# Mutating a minibinder against a Nostoc pentapeptide repeat protein

The target is a pentapeptide repeat-containing protein from an unclassified Nostoc, possibly a single domain of it: MLKKLQRLPKLTPRQSIPVELIQDKAYEIWAIRERNGENGTPEDDWSKAVELLNQDWWFVTSWKIDKRYQQLKVSAATSIKNAISFKTLSQAVNASVLIGAITFIAGEQQRRDLQVYQAWQVISAAHGQGGSGGRIQALEFLNSEPRRIPWFWLRWQRESLSGLEIPNAYLVPARNLDKKDGIQLSEANLNDTNLEGANLSSANLQKANLSSANLQRADLQKANLQRASLSSANLQRADLQKANLQEAFLLVANLQRANLQEANLKEAFLLKANLQRASLLNANLQKAILGGANLQGAILGKANLQGAILRETNLQDANLSVANLQNTSLSVANLQDAQYTDKTTSRERCSSYSDDYPCPTIFPPNFDPKAAGMMLVK

The starting design is a minibinder of 69 residues: MSKKEKKKEKKEEKMLKIVKKVLTFVLAADDLTEKEKKKYIKLFRRIAEEYSDNPGAQKAMKLAIEELQ

Predicted starting complex, target first:
């Protein structure tokens, strides 16, 4: 519990406990002890108060927020008293307006801090659970930018979710099961998060920052990751089937053994990504930048690689049956033992990939797959 | 879509085109002199500064600089 709470965003950093709060809590403990006829000492009541308050960081934080608000209200009242003693009415009016604004701003901030605190309390209470545990609504709130009152043209900023630990979480809202939208996390700051094994199917992660996130074995089927940053993320064995990764940043990402079947990777940035043994069957890689990527043993059957940059890629042992490599840059690519199809490939072999016959792999002009060490599928 | 959101979208589209050009150039560049390399590294650092709020662009410029060195 405590270690996992330390990975949450620092909305409410670890704090010392104010002496006044310890006194109030110790008095409460004494009052209960007195009511029950129990013996004890003030030192014992104090020590128990400290222990209980250390276990309830959220209560201590809430108390500090309320105390600040009460102090601002007192300061405003004092300033009003001083303004009434002014010799000029203009000074008194200006001071009253300023004090009113300060008081309202403090109240708006307190309400926001409580809402943020409550959302984090839901996430913390569900820690270590495989279900949602109320985290869907809490995460969507933290990622929202609600309008401020009374300044409706201003918005609260979204909270950072950096470093969040929610492995194996079920994050598919009931509305998605009724053919509604998945969890709404567009533009979320999720860098360095632990989402290992999490279910994020159909999530809206458009433009989200998932840099260096742990997404091993995560379910991202049909997720919207358009223009998301996944650079240096760990996506080993993740399920990205039918995900939208158009223009996503996957620089140096680990996609080893990931399922990218039917994924949209059009214009994605995959420089030096690890795609070893990944399934890209029927994926759209049109104009993707795969320079220096490792696609060893990857399944690229029916993949659209038209206009992709494959310079210095490792495609050794990859299956390019029925793939479209027209207008690709294959300079210095390693295609040794990669599979391809042509007009002589049998109908039985073609039917595994296409209803059409013949089912050739399409190469750039003047490219010779045999000279590249490729293996024809008969 | 507000006027502010349209301006942000256009800036992002321009950023993506620049990143594509930079990475395509670096992957195809051979025979650069040390003077030319220094010139391009300086340019890539300015691009990284202009798009400092985009972690993908930041990583892309870092990798482009490494490729030239």

All structures and outcomes described here are computed predictions, and none has been tested in the laboratory.

The site lies on loops of the target, from Glu187 to Glu312. At one end is a basic pair, Lys207 and Arg227. The middle is largely hydrophobic, with Phe249, Leu251, Phe269, Leu271 and Ile289, bordered by Glu247 and Glu267. Charges return at the other end with Arg311 and Glu312. The binder meets this surface mainly with helices 1 and 3. Each variant is made from, and compared with, the best design so far, called the reference.

## Helix 1 along the site

The mutation p.Glu9Lys reverses the charge of binder Glu9, which forms salt bridges with target Lys207 and Arg227. The variant is predicted to bind far worse than the starting design. It has no reliable placement on the target, so its contacts cannot be read. The likely reason is that two attractions disappear and a positive charge arrives beside two others.

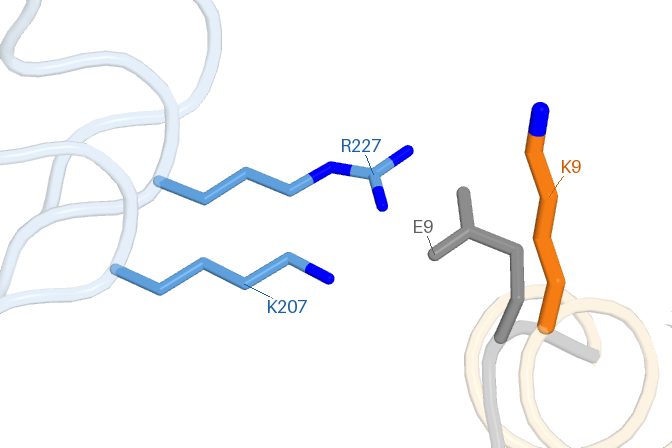
Close-up of p.Glu9Lys laid onto the reference pose, with the old side chain in gray, the new one in orange, and target Lys207 and Arg227 in blue. In every panel, a dashed line is a polar contact in that particular model; a bond that most other predictions lack is treated as absent in the text.

Further along the helix, p.Lys20Thr shortens binder Lys20, which makes a salt bridge with target Glu267 and rests against Ile289. The predicted effect is strongly negative, and the binder's position becomes uncertain. Threonine probably lacks the reach for either contact, and its branched side chain is generally less comfortable in a helix.

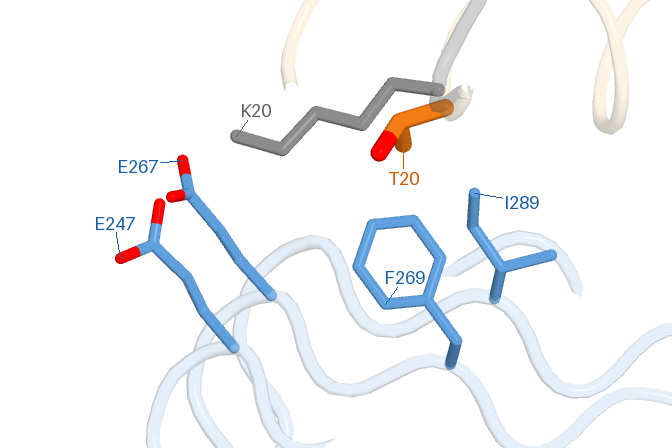
The mutation p.Lys20Thr, overlaid on the reference pose beside target Glu247, Glu267, Phe269 and Ile289.

One turn on, p.Thr24Phe puts an aromatic ring in place of binder Thr24, which lies against target Ile309. This variant underperforms badly in silico and yields no trustworthy arrangement of the complex. Phenylalanine is chemically a reasonable partner for isoleucine, so the trouble may be size: a space that suits threonine need not admit a ring.

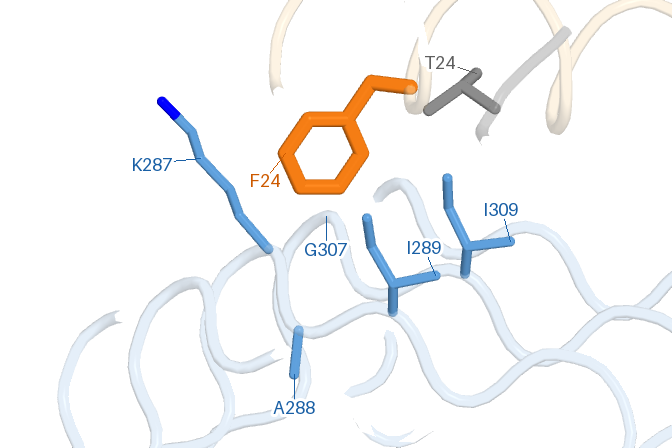
The mutation p.Thr24Phe, with target Lys287, Ala288, Ile289, Gly307 and Ile309.

With p.Glu13Tyr, the change falls on binder Glu13, which only grazes target Arg227. The result is a much poorer predicted binder, without a well-defined pose. So faint a contact does not explain the size of the loss, although the glutamate may help by keeping negative charge near the basic pair.

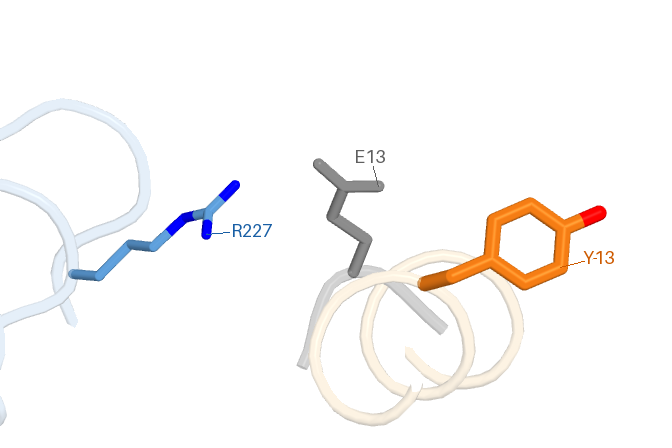
The mutation p.Glu13Tyr, placed on the reference pose near target Arg227.

The mutation p.Lys20Met gives the binder an uncharged side chain of similar length where Lys20 meets target Glu267 and Ile289. It is predicted to weaken binding greatly, and the starting design remains the reference. No dependable pose emerges. Methionine could in principle cover Ile289, which suggests that the positive, hydrogen-bonding tip of lysine matters as well as its length.

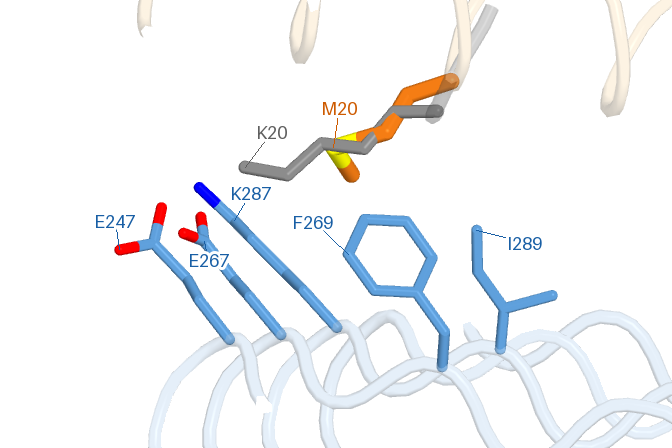
The mutation p.Lys20Met on the reference pose, among target Glu247, Glu267, Phe269, Lys287 and Ile289.

## The end of helix 3

Near the binder's C-terminus, p.Glu67Arg reverses a charge in mixed surroundings. Binder Glu67 forms a salt bridge with target Lys272 but also sits close to the negative Glu312. The variant is predicted to bind better and becomes the reference, so Arg67 is carried forward. The arginine gives up the bridge to Lys272 and forms one with Glu312. The gain plausibly comes from turning that repulsion into an attraction, with a side chain long enough to reach its acidic partner.

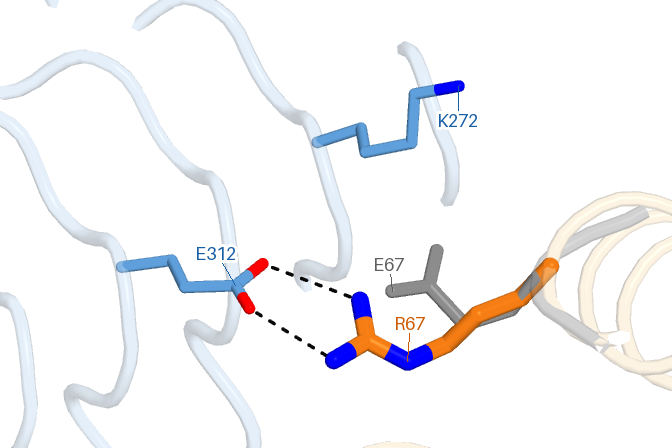
The mutation p.Glu67Arg, with target Lys272 and Glu312.

## Helix 1, from its middle to the N-terminus

In the new reference, binder Lys20 still touches target Ile289, although its salt bridge to Glu267 is no longer seen. The mutation p.Lys20Glu makes this position acidic. Its predicted effect is negative and large, and the binder cannot be placed with confidence. A carboxylate here would probably be repelled by target Glu267, so local charge may matter even without a direct bridge.

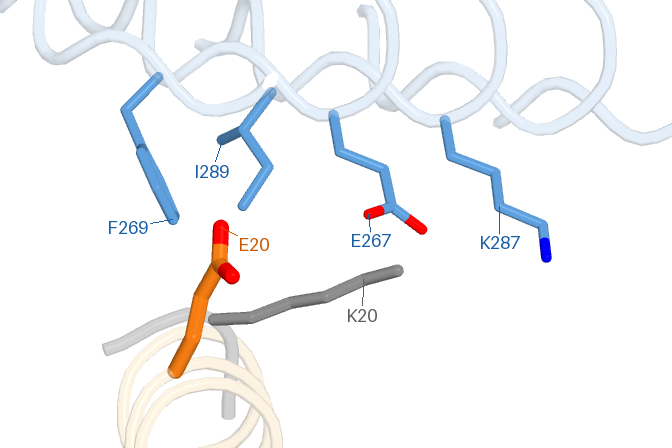
The mutation p.Lys20Glu, superposed on the reference pose with target Glu267, Phe269, Lys287 and Ile289.

Next, p.Leu16Asp replaces binder Leu16, which nestles against target Phe249 and Phe269 as well as Arg227 and Glu247. The variant is a far poorer predicted binder. It adopts a different pose, in which Asp16 has no consistent partner. Leucine offers a nonpolar surface to the two rings, whereas aspartate would have to shed water to sit there, a cost that likely drives the binder out of register.

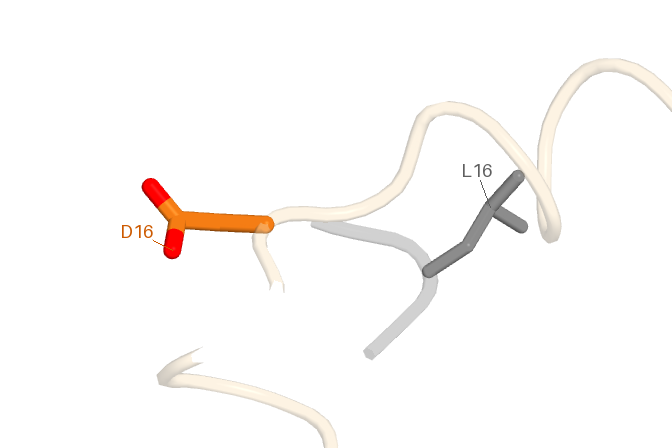
The mutation p.Leu16Asp, with the reference binder laid onto the new pose and no target residue near enough to draw.

The mutation p.Glu12Asp keeps the charge and removes one methylene group. Binder Glu12 leans on target Lys207 and forms salt bridges with both Lys207 and Arg227. This variant is predicted to bind much worse. The binder sits differently, and Asp12 makes no lasting contact. Negative charge alone seems insufficient here: the extra length of glutamate is probably what lets it engage both partners.

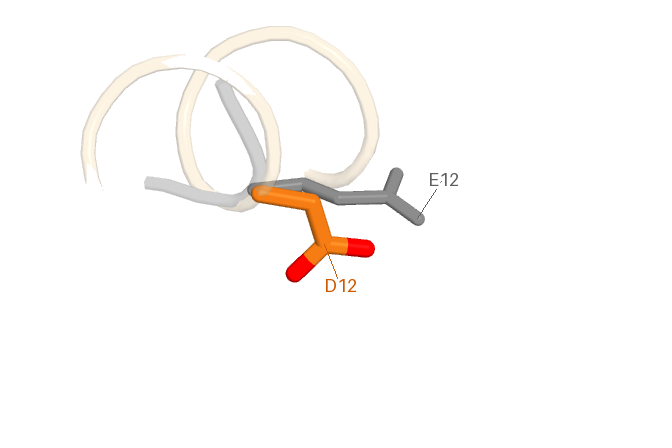
The mutation p.Glu12Asp, with the reference binder superposed on the new pose and no target residue within drawing range.

In p.Glu9Tyr, a neutral aromatic residue takes over from binder Glu9, the other salt-bridge partner of target Lys207 and Arg227. The variant underperforms by a wide margin in silico, and its pose is unresolved. Both lysine and tyrosine fare badly here, so the simplest inference is that losing the acid is damaging even without added repulsion.

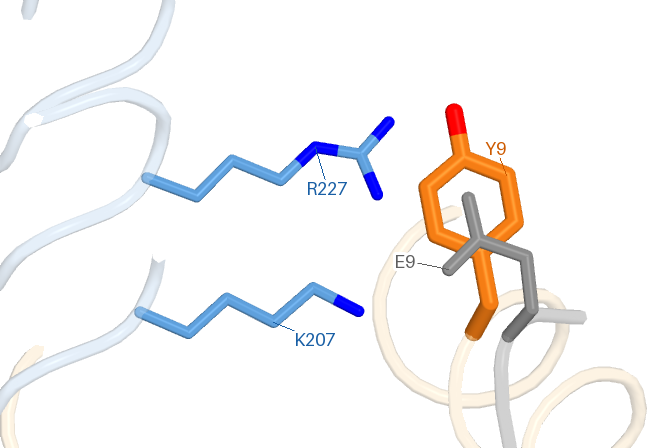
The mutation p.Glu9Tyr, laid onto the reference pose beside target Lys207 and Arg227.

Near the N-terminus, p.Lys4Glu reverses the charge of binder Lys4, which lies close to the similarly positive target Arg155. The mutation is predicted to weaken binding, though less severely than the preceding ones. Glu4 forms no stable contact, so no salt bridge replaces the apparent repulsion. The contacts leave this loss unexplained.

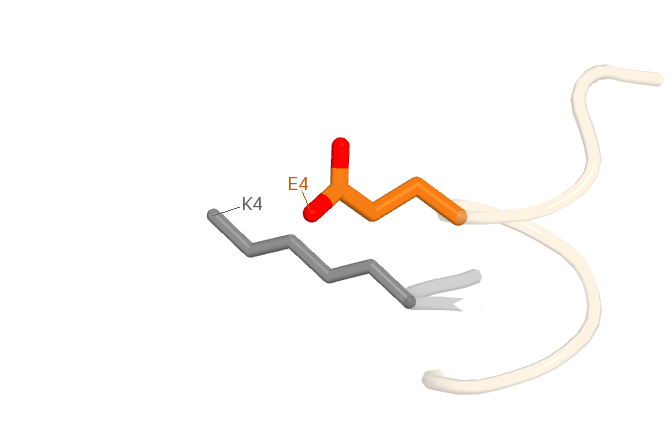
The mutation p.Lys4Glu, with the reference binder overlaid on the new pose and no target residue close enough to show.

## Helix 1 beside target Glu267 and Ile289

The mutation p.Lys20Arg exchanges one basic residue for another where binder Lys20 rests on target Ile289. The variant outperforms the reference in silico and replaces it, carrying both Arg20 and Arg67 forward. Arg20 donates hydrogen bonds to the backbone of target Glu267 and Lys287 and lies against Glu267, Phe269 and Ile289. Its broad guanidinium group can likely span two backbone acceptors in a way that lysine, threonine, methionine and glutamate cannot. Binder Lys4 also ceases to lie near target Arg155, which may contribute.

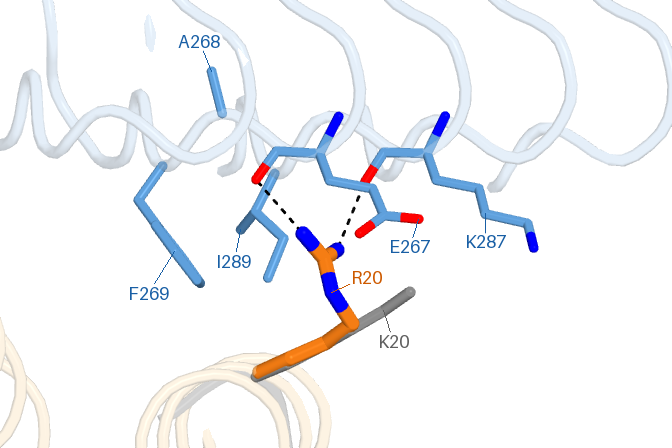
The mutation p.Lys20Arg, with target Glu267, Ala268, Phe269, Lys287 and Ile289.

At the same position, p.Arg20Tyr substitutes a phenol ring for the arginine that holds those backbone hydrogen bonds and covers target Phe269 and Ile289. The predicted effect is sharply negative. The binder takes up another pose, with Tyr20 making no persistent contact. Tyrosine is large and can donate a hydrogen bond, but a rigid, neutral ring with one hydroxyl presumably cannot reproduce the arginine's network.

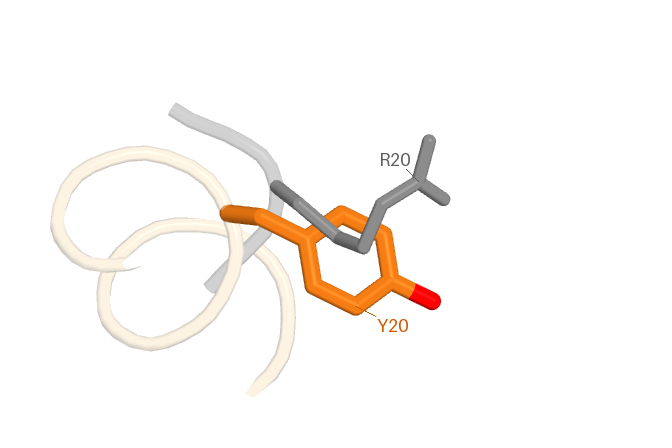
The mutation p.Arg20Tyr, with the reference binder placed on the new pose and no target residue near enough to appear.

## The N-terminus and the face of helix 3

The mutation p.Lys4Tyr alters binder Lys4, which now has no regular contact with the target. The variant is predicted to bind far worse. The pose shifts, and Tyr4 finds no partner either, so the contacts offer no explanation. Both substitutions tried here are unfavorable, a reminder that a residue away from the interface is not necessarily free to change.

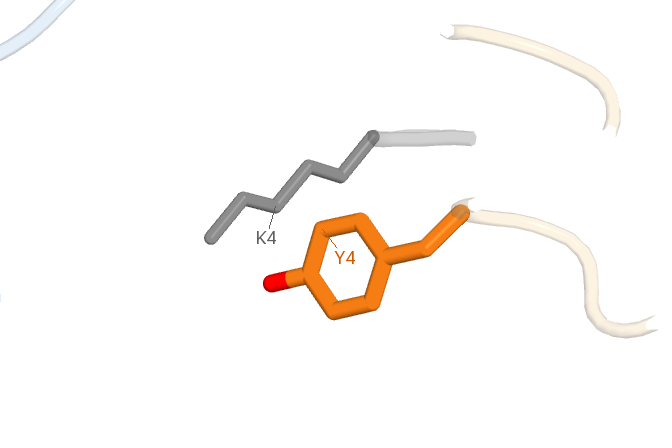
The mutation p.Lys4Tyr, with the reference binder laid onto the new pose and the target too distant to draw.

On helix 3, p.Ala60Asn enlarges binder Ala60, which just brushes target Leu251. It is predicted to weaken binding substantially. Asn60 only skims target Phe249, Leu251 and Phe269, and the pose shifts: binder Pro55 loses its contact with target Ser229, while binder Lys59 and Leu63 both lose Leu251. A larger, polar side chain facing this hydrophobic patch probably nudges the helix away, costing its neighbors their packing.

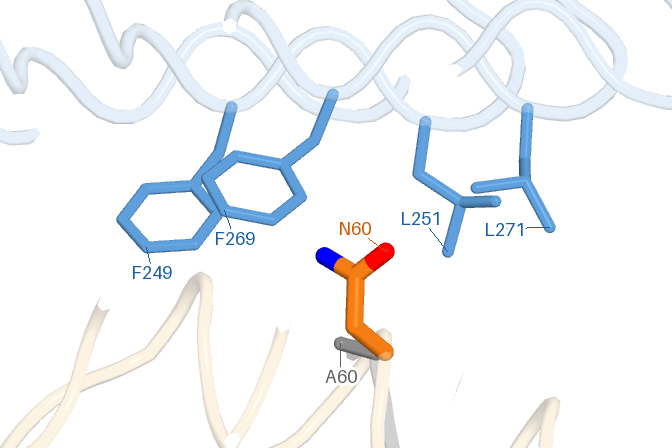
The mutation p.Ala60Asn, with target Phe249, Leu251, Phe269 and Leu271.

## The whole interface

The best design overall is p.Lys20Arg + p.Glu67Arg, a better predicted binder than the start, with a confidently modelled interface: MSKKEKKKEKKEEKMLKIVRKVLTFVLAADDLTEKEKKKYIKLFRRIAEEYSDNPGAQKAMKLAIERLQ

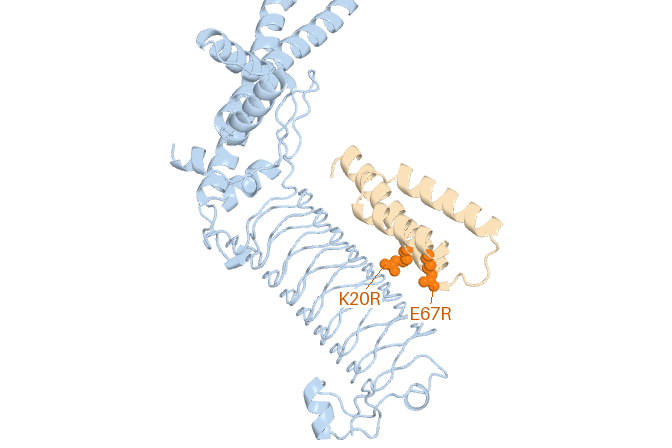
The final complex, with the target in pale blue, the binder in pale orange, and the changed side chains Arg20 and Arg67 as orange spheres.

The predictions favor a hydrophobic center flanked by matched charges. At one end, they favor glutamates at binder positions 9 and 12, facing target Lys207 and Arg227, with Glu13 retained nearby. In the center they favor nonpolar Leu16 against target Phe249 and Phe269. Binder Met15, Val19, Leu23, Leu27 and Leu63 extend the modelled hydrophobic surface, and binder Lys8 and Asp30 pair with target Glu187 and Arg311, although none of these was varied.

Arginine is the preferred residue of those tried at binder position 20, where it reaches the target backbone, and at position 67, where it pairs with target Glu312 despite lying near Arg311. Small side chains are favored at binder positions 24 and 60, and lysine at position 4 for reasons that remain unclear. The predictions argue against removing or shortening the acids that face the basic pair, placing a neutral or acidic residue at position 20, adding a ring at position 24, or pushing polar groups into the hydrophobic center.